Student: What are we starting from, and how does it sit?

The target, the CRISPR-associated endoribonuclease Cas2: MFVLVTYDVNITSPLGQNRLRQVAKTCLNYGKRVQNSVFECVLTEAQFVLLKDKLSEIISQSDDSICFYKLGNNWKRHVERIGKDTSVDVTDVLIL

The starting nanobody: EVQLVESGGGLVQAGGSLRLSCVASGITISKHLMAWYRQPPGNERDWVATILNNLLFYADSVKGRFTVSRDNAKNTLYLQMNSLEPEDTATYYCWDFNTEIWGQGTLVTVSS

Computed backbone of the complex, before any changes:
């Protein structure tokens, strides 16, 4: 499966920089870094479950968020999110 | 209301070109992860292309023939389709990963 991983983290602090380093190291096991906090991964469904679990342990659930965008075909869910709830993301952009 | 509206579909001869447009309203798509999908008659939707900023991703079947792009001033996503083949016949859909919204689709028919 082909997954684009985006990581939203504040890197003005050493803690955020360290979490980004760990997220990058984990994602690079399955693919490549295409931007500072954007990763392109090719993996099996089992590897994807493992990746989500590992990244969930690394990030700050309250401050960080990760989006998994499933590129290609045959996905019931094209987007999976962990970490900080971004349910206001689209509406907030439109209703500022 | 957030809406995506595709246009530019039609009948074209094999080897021809066509440009599809997807106009977004109710949102600004300049920072969104956007994609084109297509649904051939009687089949499931197939991924065609994805754009994030200056990052472009293509299905192998369209690489070198199709180009996805965005005009931020017009809040519009484009698909330039060159060297069209009868196998490219499908309804083409715009998809916004951020809002999880589909457009209504535009039909492209490629005749041999």
């Amino acid at each position: 499966m082909f997954v684009l991983v985006t990581y939203d983290v504040n890197i003005t602090s050493p803690l955020g920089q360290n979490r980004l380093r760990q997220v990058a190291k984990t994602c690079l096991n399955y693919g490549k870094r295409v931007q500072n906090s954007v990763f392109e991964c090719v993996l099996t469904e089992a590897q994807f479950v493992l990746l989500k679990d590992k990244l969930s342990e690394i990030i700050s659930q309250s401050d960080d968020s990760i989006c998994f965008y499933k590129l290609g075909n045959n996905w019931k869910r094209h987007v999976e999110r962990i970490g900080k709830d971004t349910s206001v993301d689209v509406t907030d952009v439109l209703i500022l | 209301e957030v809406q995506l509206v595709e246009s530019g579909g039609g009948l074209v001869q094999a080897g021809g070109s066509l440009r599809l447009s997807c106009v977004a309203s109710g949102i600004t798509i300049s920072k969104h992860l956007m994609a084109w999908y297509r649904q051939p008659p009687g089949n499931e939707r197939d991924w065609v292309a994805t754009i994030l900023n200056n990052l472009l991703f293509y299905a192998d079947s369209v690489k070198g023939r199709f180009t996805v792009s965005r005009d931020n001033a017009k809040n519009t996503l484009y698909l330039q389709m060159n060297s069209l083949e009868p196998e490219d016949t499908a309804t083409y859909y715009c998809w916004d990963f951020n809002t999880e919204i589909w457009g209504q689709g535009t039909l492209v028919t490629v005749s041999s």

Tutor: Numbering runs sequentially along each chain, not by an antibody scheme. The binder lies against the target's strands and nearby loops. In its CDR2, F57 rests on target F2, L4 and L71. From its CDR1, L33 touches target L4 and Y69, while F97 in its CDR3 meets target Y69, L71, H78 and V79. All structures and outcomes here are computed predictions, plausible but untested by experiment.

Student: What does F57→Y do?

Tutor: The design is predicted to bind more tightly and becomes the baseline, the best so far, on which later swaps are made. The ring stays against target F2 and L71, loses touch with L4, and hydrogen-bonds to E40 through its new hydroxyl. Tyrosine probably suits a greasy patch with an acid at its edge.

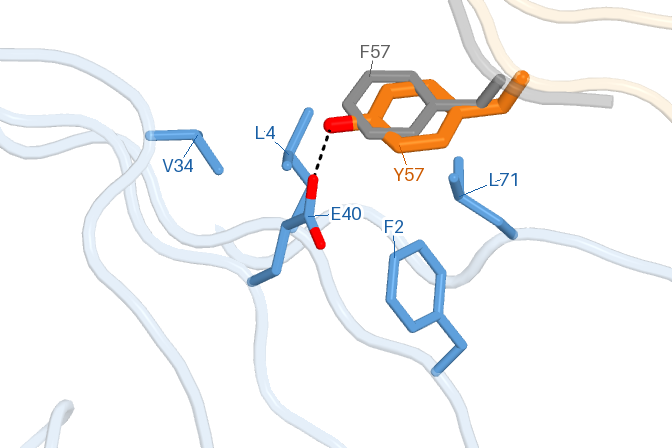
Binder F57→Y beside target F2, L4, E40 and L71, with the old side chain gray, the new one orange and the target blue. The close-ups each come from a single predicted structure, whose polar contacts are dashed; a bond that most other predictions lack is treated as absent in the text.

Student: And I29→L together with N53→D?

Tutor: Predicted binding tightens again, and both swaps enter the baseline. Position 29 in CDR1 has no lasting target contact either way, and position 53 in CDR2 hydrogen-bonds to target Q35 before and after. The contacts don't explain the gain, and neither swap can be credited alone.

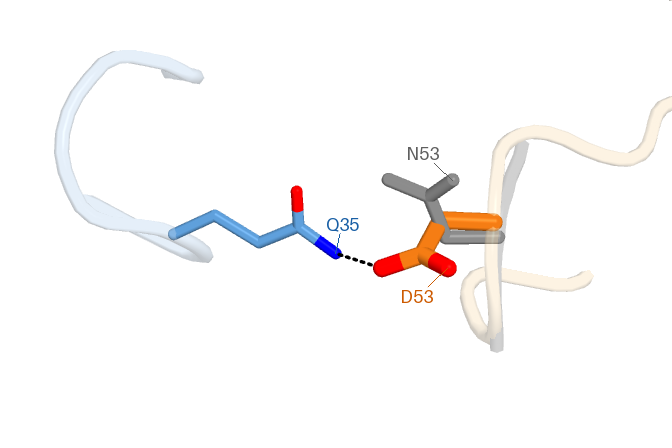
Binder N53→D beside target Q35.

Student: What about N98→E in CDR3?

Tutor: It is predicted to bind more weakly, so N98 stays. Glutamate keeps the hydrogen bond to target Y69 and forms a salt bridge with R81, replacing a backbone hydrogen bond. But the binder shifts, and its E100 loses both target V79 and its own bridge to R81. The new charge may merely displace an existing partner.

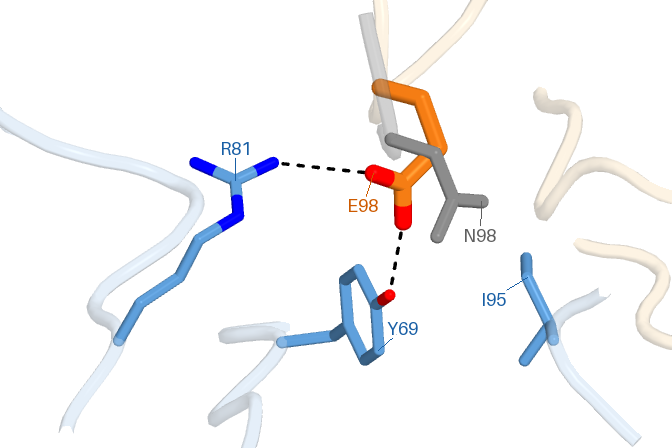
Binder N98→E with target Y69, R81 and I95.

Student: Suppose we make Y57→F.

Tutor: Weaker binding is predicted, and we keep tyrosine. Both rings touch target F2, L4, E40 and L71 here, but phenylalanine cannot hydrogen-bond to E40, which suggests the hydroxyl matters. Binder N98 also loses its bond to target Y69.

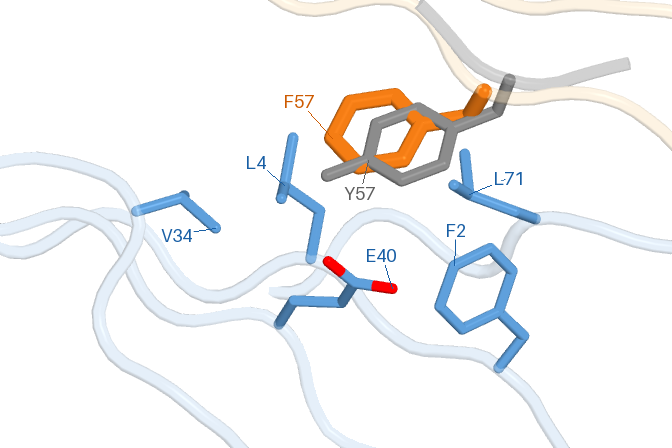
Binder Y57→F among target F2, L4, E40 and L71.

Student: How about Y57→E with F97→E?

Tutor: This design is expected to bind far more weakly and is dropped. No reliable placement emerges, so its contacts are unknown. Two rings on largely nonpolar surfaces become acids, one near target E40. Burying charge is a likely cost, though we can't divide the blame.

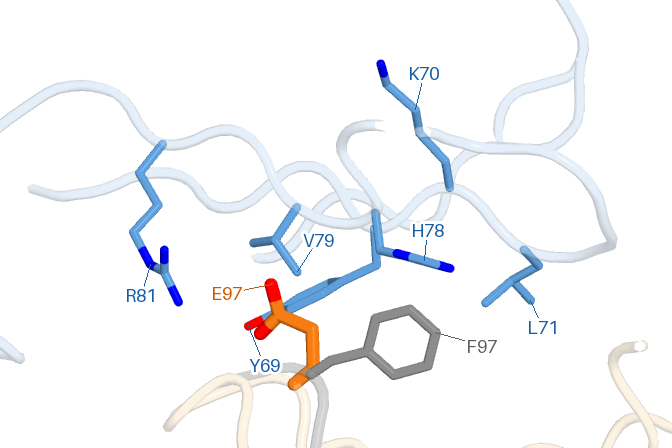
Binder F97→E, overlaid on the earlier design's pose, near target Y69, L71, H78 and V79.

Student: And L33→E?

Tutor: The prediction is much weaker binding, so the baseline stands. Leucine lay against target Y69; with glutamate, the binder's position is too uncertain to read. A carboxylate is probably hard to accommodate beside that ring and the neighboring leucines.

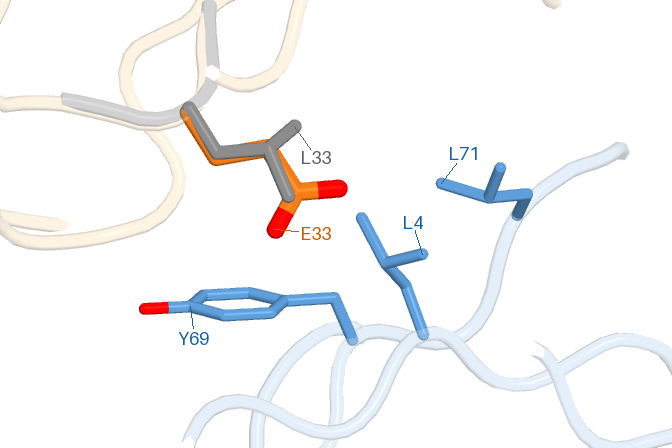
Binder L33→E, overlaid on the earlier design's pose, near target L4, Y69 and L71.

Student: What happens with L56→T?

Tutor: Predicted binding is essentially unchanged, and L56 stays. Neither side chain at this CDR2 position touches the target consistently, which may explain the tolerance. Binder D53 picks up a contact with target L96, to no evident benefit.

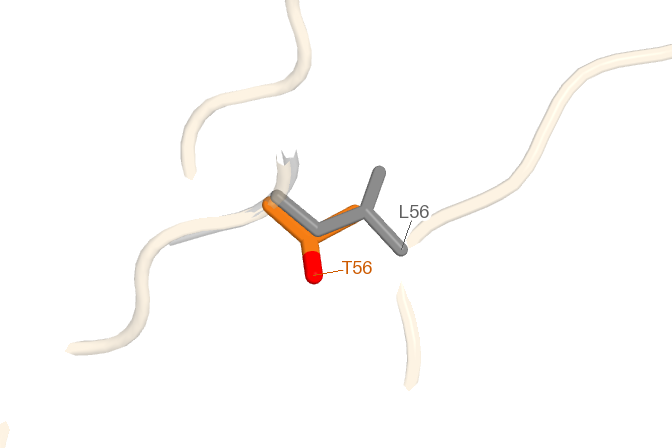
Binder L56→T, with no target residue close enough to show.

Student: And L52→K, in the same loop?

Tutor: It is modelled as binding more weakly and is set aside. Leucine only grazed target L4 and V38. Lysine reaches T6 instead, without a salt bridge, and binder N98 loses its bond to target Y69. Binder Y37 gains a bond to target H78, but an unpaired charge near nonpolar residues may outweigh that.

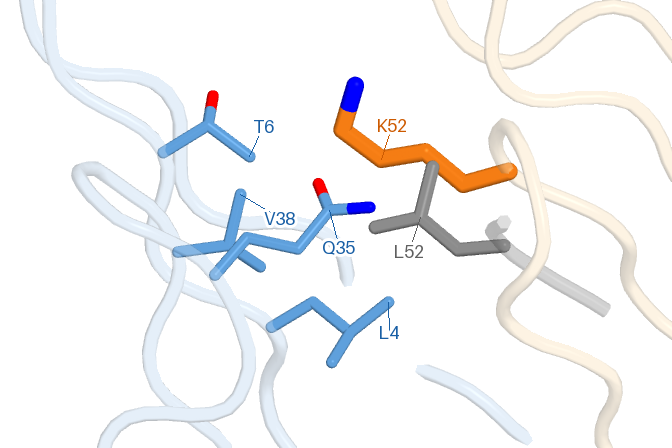
Binder L52→K with target L4, T6, Q35 and V38.

Student: What does L33→V give?

Tutor: A design predicted to bind far more tightly, which becomes the baseline. Valine still touches target Y69, and the differences lie elsewhere. Binder V2 meets target V90, binder H32 hydrogen-bonds to the backbone of target D89, and binder L52 settles against target L4, although binder F97 loses target V79. A smaller side chain that is still nonpolar may let the surfaces fit together better.

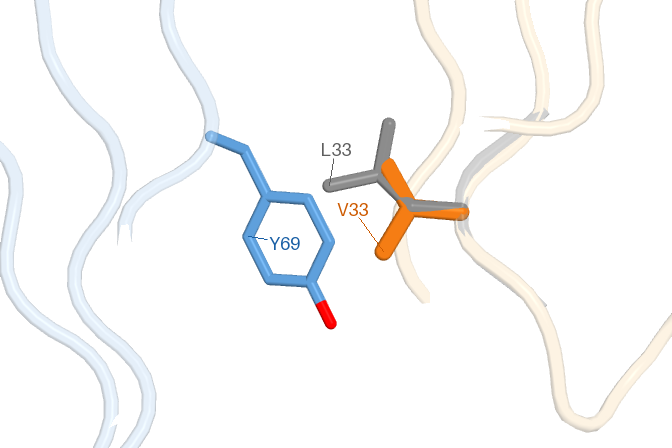
Binder L33→V beside target Y69, with the old binder overlaid on the new pose.

Student: How does Y57→K fare?

Tutor: Predicted binding is far weaker, so Y57 remains. Lysine forms a salt bridge with target E40 and still touches L71, but gives up F2 and L4. The binder moves, losing the contacts of its V2 and H32 with target V90 and D89. Pairing with the acid apparently cannot replace the ring.

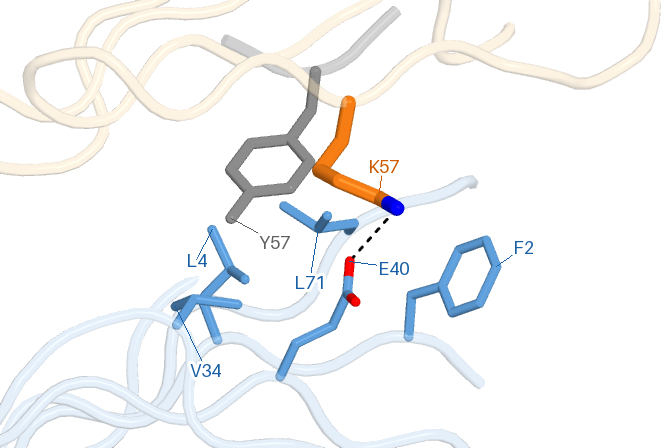
Binder Y57→K among target F2, L4, E40 and L71.

Student: And Y57→T?

Tutor: It too is expected to bind much more weakly, and isn't kept. There is no trustworthy pose to inspect. Threonine has a hydroxyl, but is probably too short to cover target F2, L4 and L71 or reach E40 as tyrosine does.

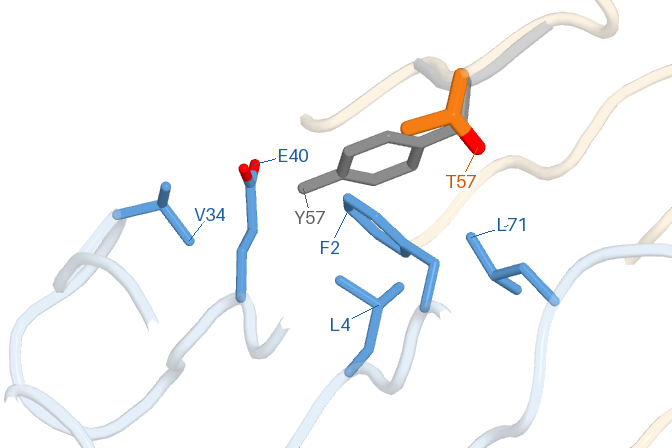
Binder Y57→T, overlaid on the earlier design's pose, near target F2, L4, E40 and L71.

Student: What about F97→I with E100→D?

Tutor: The pair is predicted to bind more weakly, leaving the baseline in place. Isoleucine keeps target Y69 and gains V79, but loses L71 and H78. The shorter acid at 100 no longer reaches V79. The binder shifts, and its backbone bond from N98 to target R81 disappears. Either swap could be responsible.

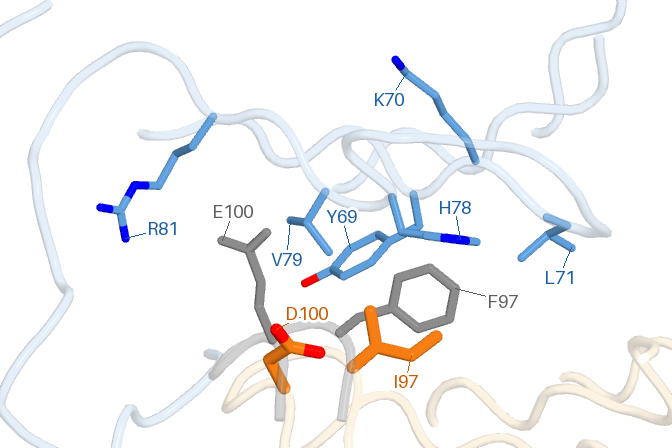
Binder F97→I and E100→D with target Y69, L71, H78, V79 and R81.

Student: What does Y57→F do now that V33 is present?

Tutor: Here the design is predicted to bind far more weakly, and tyrosine stays. The ring keeps its neighbors but again lacks the bond to target E40. Binder V2, H32 and N98 also lose contacts with target V90, D89 and Y69. The hydroxyl may help hold the arrangement that valine allows.

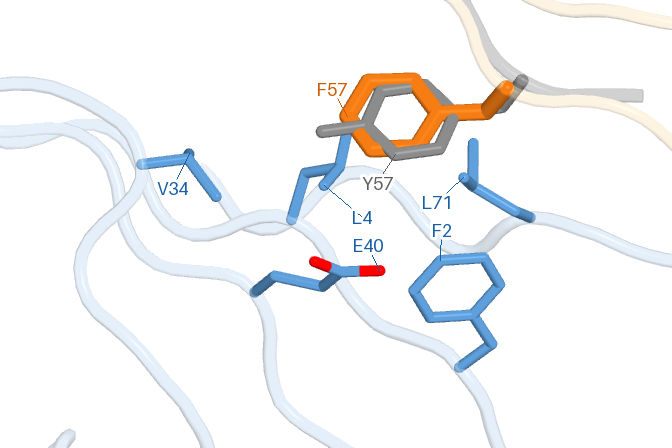
Binder Y57→F beside target F2, L4, E40 and L71.

Student: And G26→N in CDR1?

Tutor: Binding is predicted to stay about level, so glycine is retained. Both residues hydrogen-bond to target T91, backbone to backbone. The variant adds another backbone-mediated bond to T91, but the side chain seems to matter little.

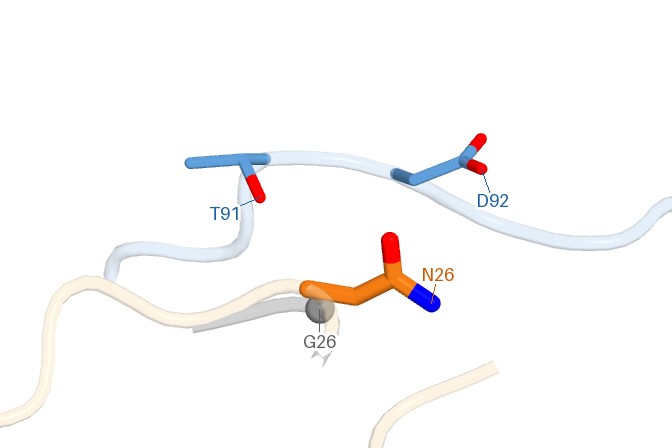
Binder G26→N near target T91 and D92.

Student: What comes of F97→H?

Tutor: Far weaker predicted binding, so F97 stays. Histidine keeps target Y69 but loses L71 and H78, and binder H32 loses its bond to target D89. A smaller, more polar ring probably covers this patch poorly.

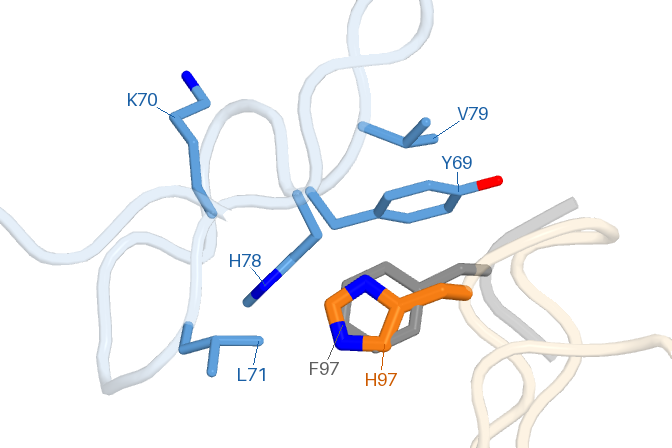
Binder F97→H with target Y69, L71, H78 and V79.

Student: And Y57→L?

Tutor: It is predicted to bind much more weakly and is not carried forward. Leucine touches only target L4, abandoning F2, E40 and L71. The binder shifts, and its T50 also loses target L71. Being nonpolar appears insufficient without tyrosine's reach and hydroxyl.

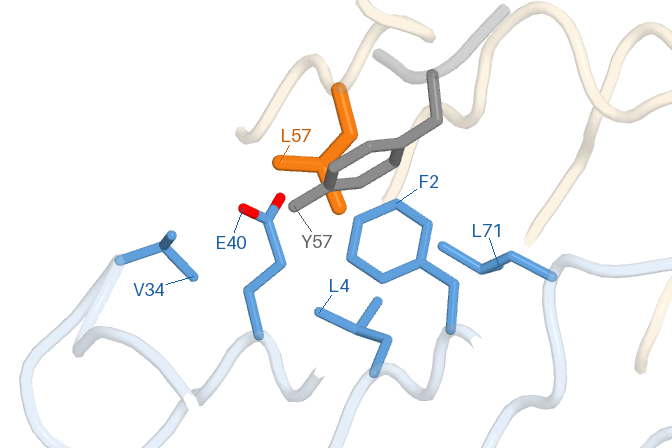
Binder Y57→L among target F2, L4, E40 and L71.

Student: Which design comes out best overall?

Tutor: The one carrying I29→L, L33→V, N53→D and F57→Y. It has a confidently modelled interface and is predicted to bind far more tightly than the start.

Its sequence: EVQLVESGGGLVQAGGSLRLSCVASGITLSKHVMAWYRQPPGNERDWVATILDNLLYYADSVKGRFTVSRDNAKNTLYLQMNSLEPEDTATYYCWDFNTEIWGQGTLVTVSS

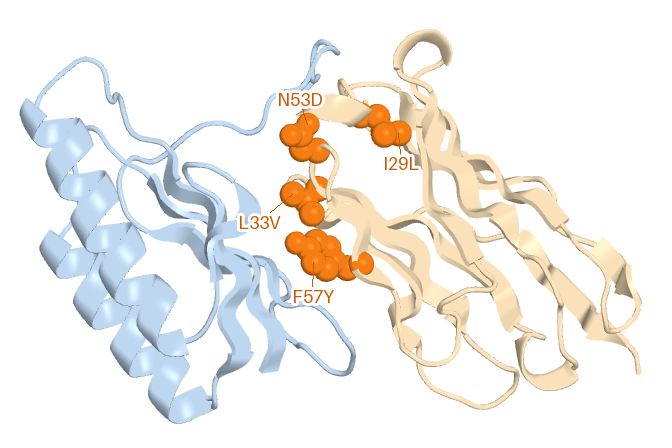
The final complex, target pale blue and binder pale orange, with side chains that differ from the start as orange spheres.

Student: So what does this target want from a binder?

Tutor: The predictions favor tyrosine at binder position 57, covering target F2, L4 and L71 while hydrogen-bonding to E40. They favor small, nonpolar valine at 33 against target Y69, and phenylalanine at 97 across target Y69, L71 and H78. Around these, leucine at 52 meets target L4 and V38, and neutral asparagine at 98 bonds to target Y69 and R81. Binder D53 and N54 bond to target Q35, while CDR1 holds the target loop from D89 to T91. Binder positions 26 and 56 each tolerate the one swap tried.

The predictions disfavor replacing tyrosine at 57, putting histidine at 97, and adding glutamate at 33 or 98 or lysine at 52. Even a new salt bridge can accompany weaker predicted binding when existing contacts are lost.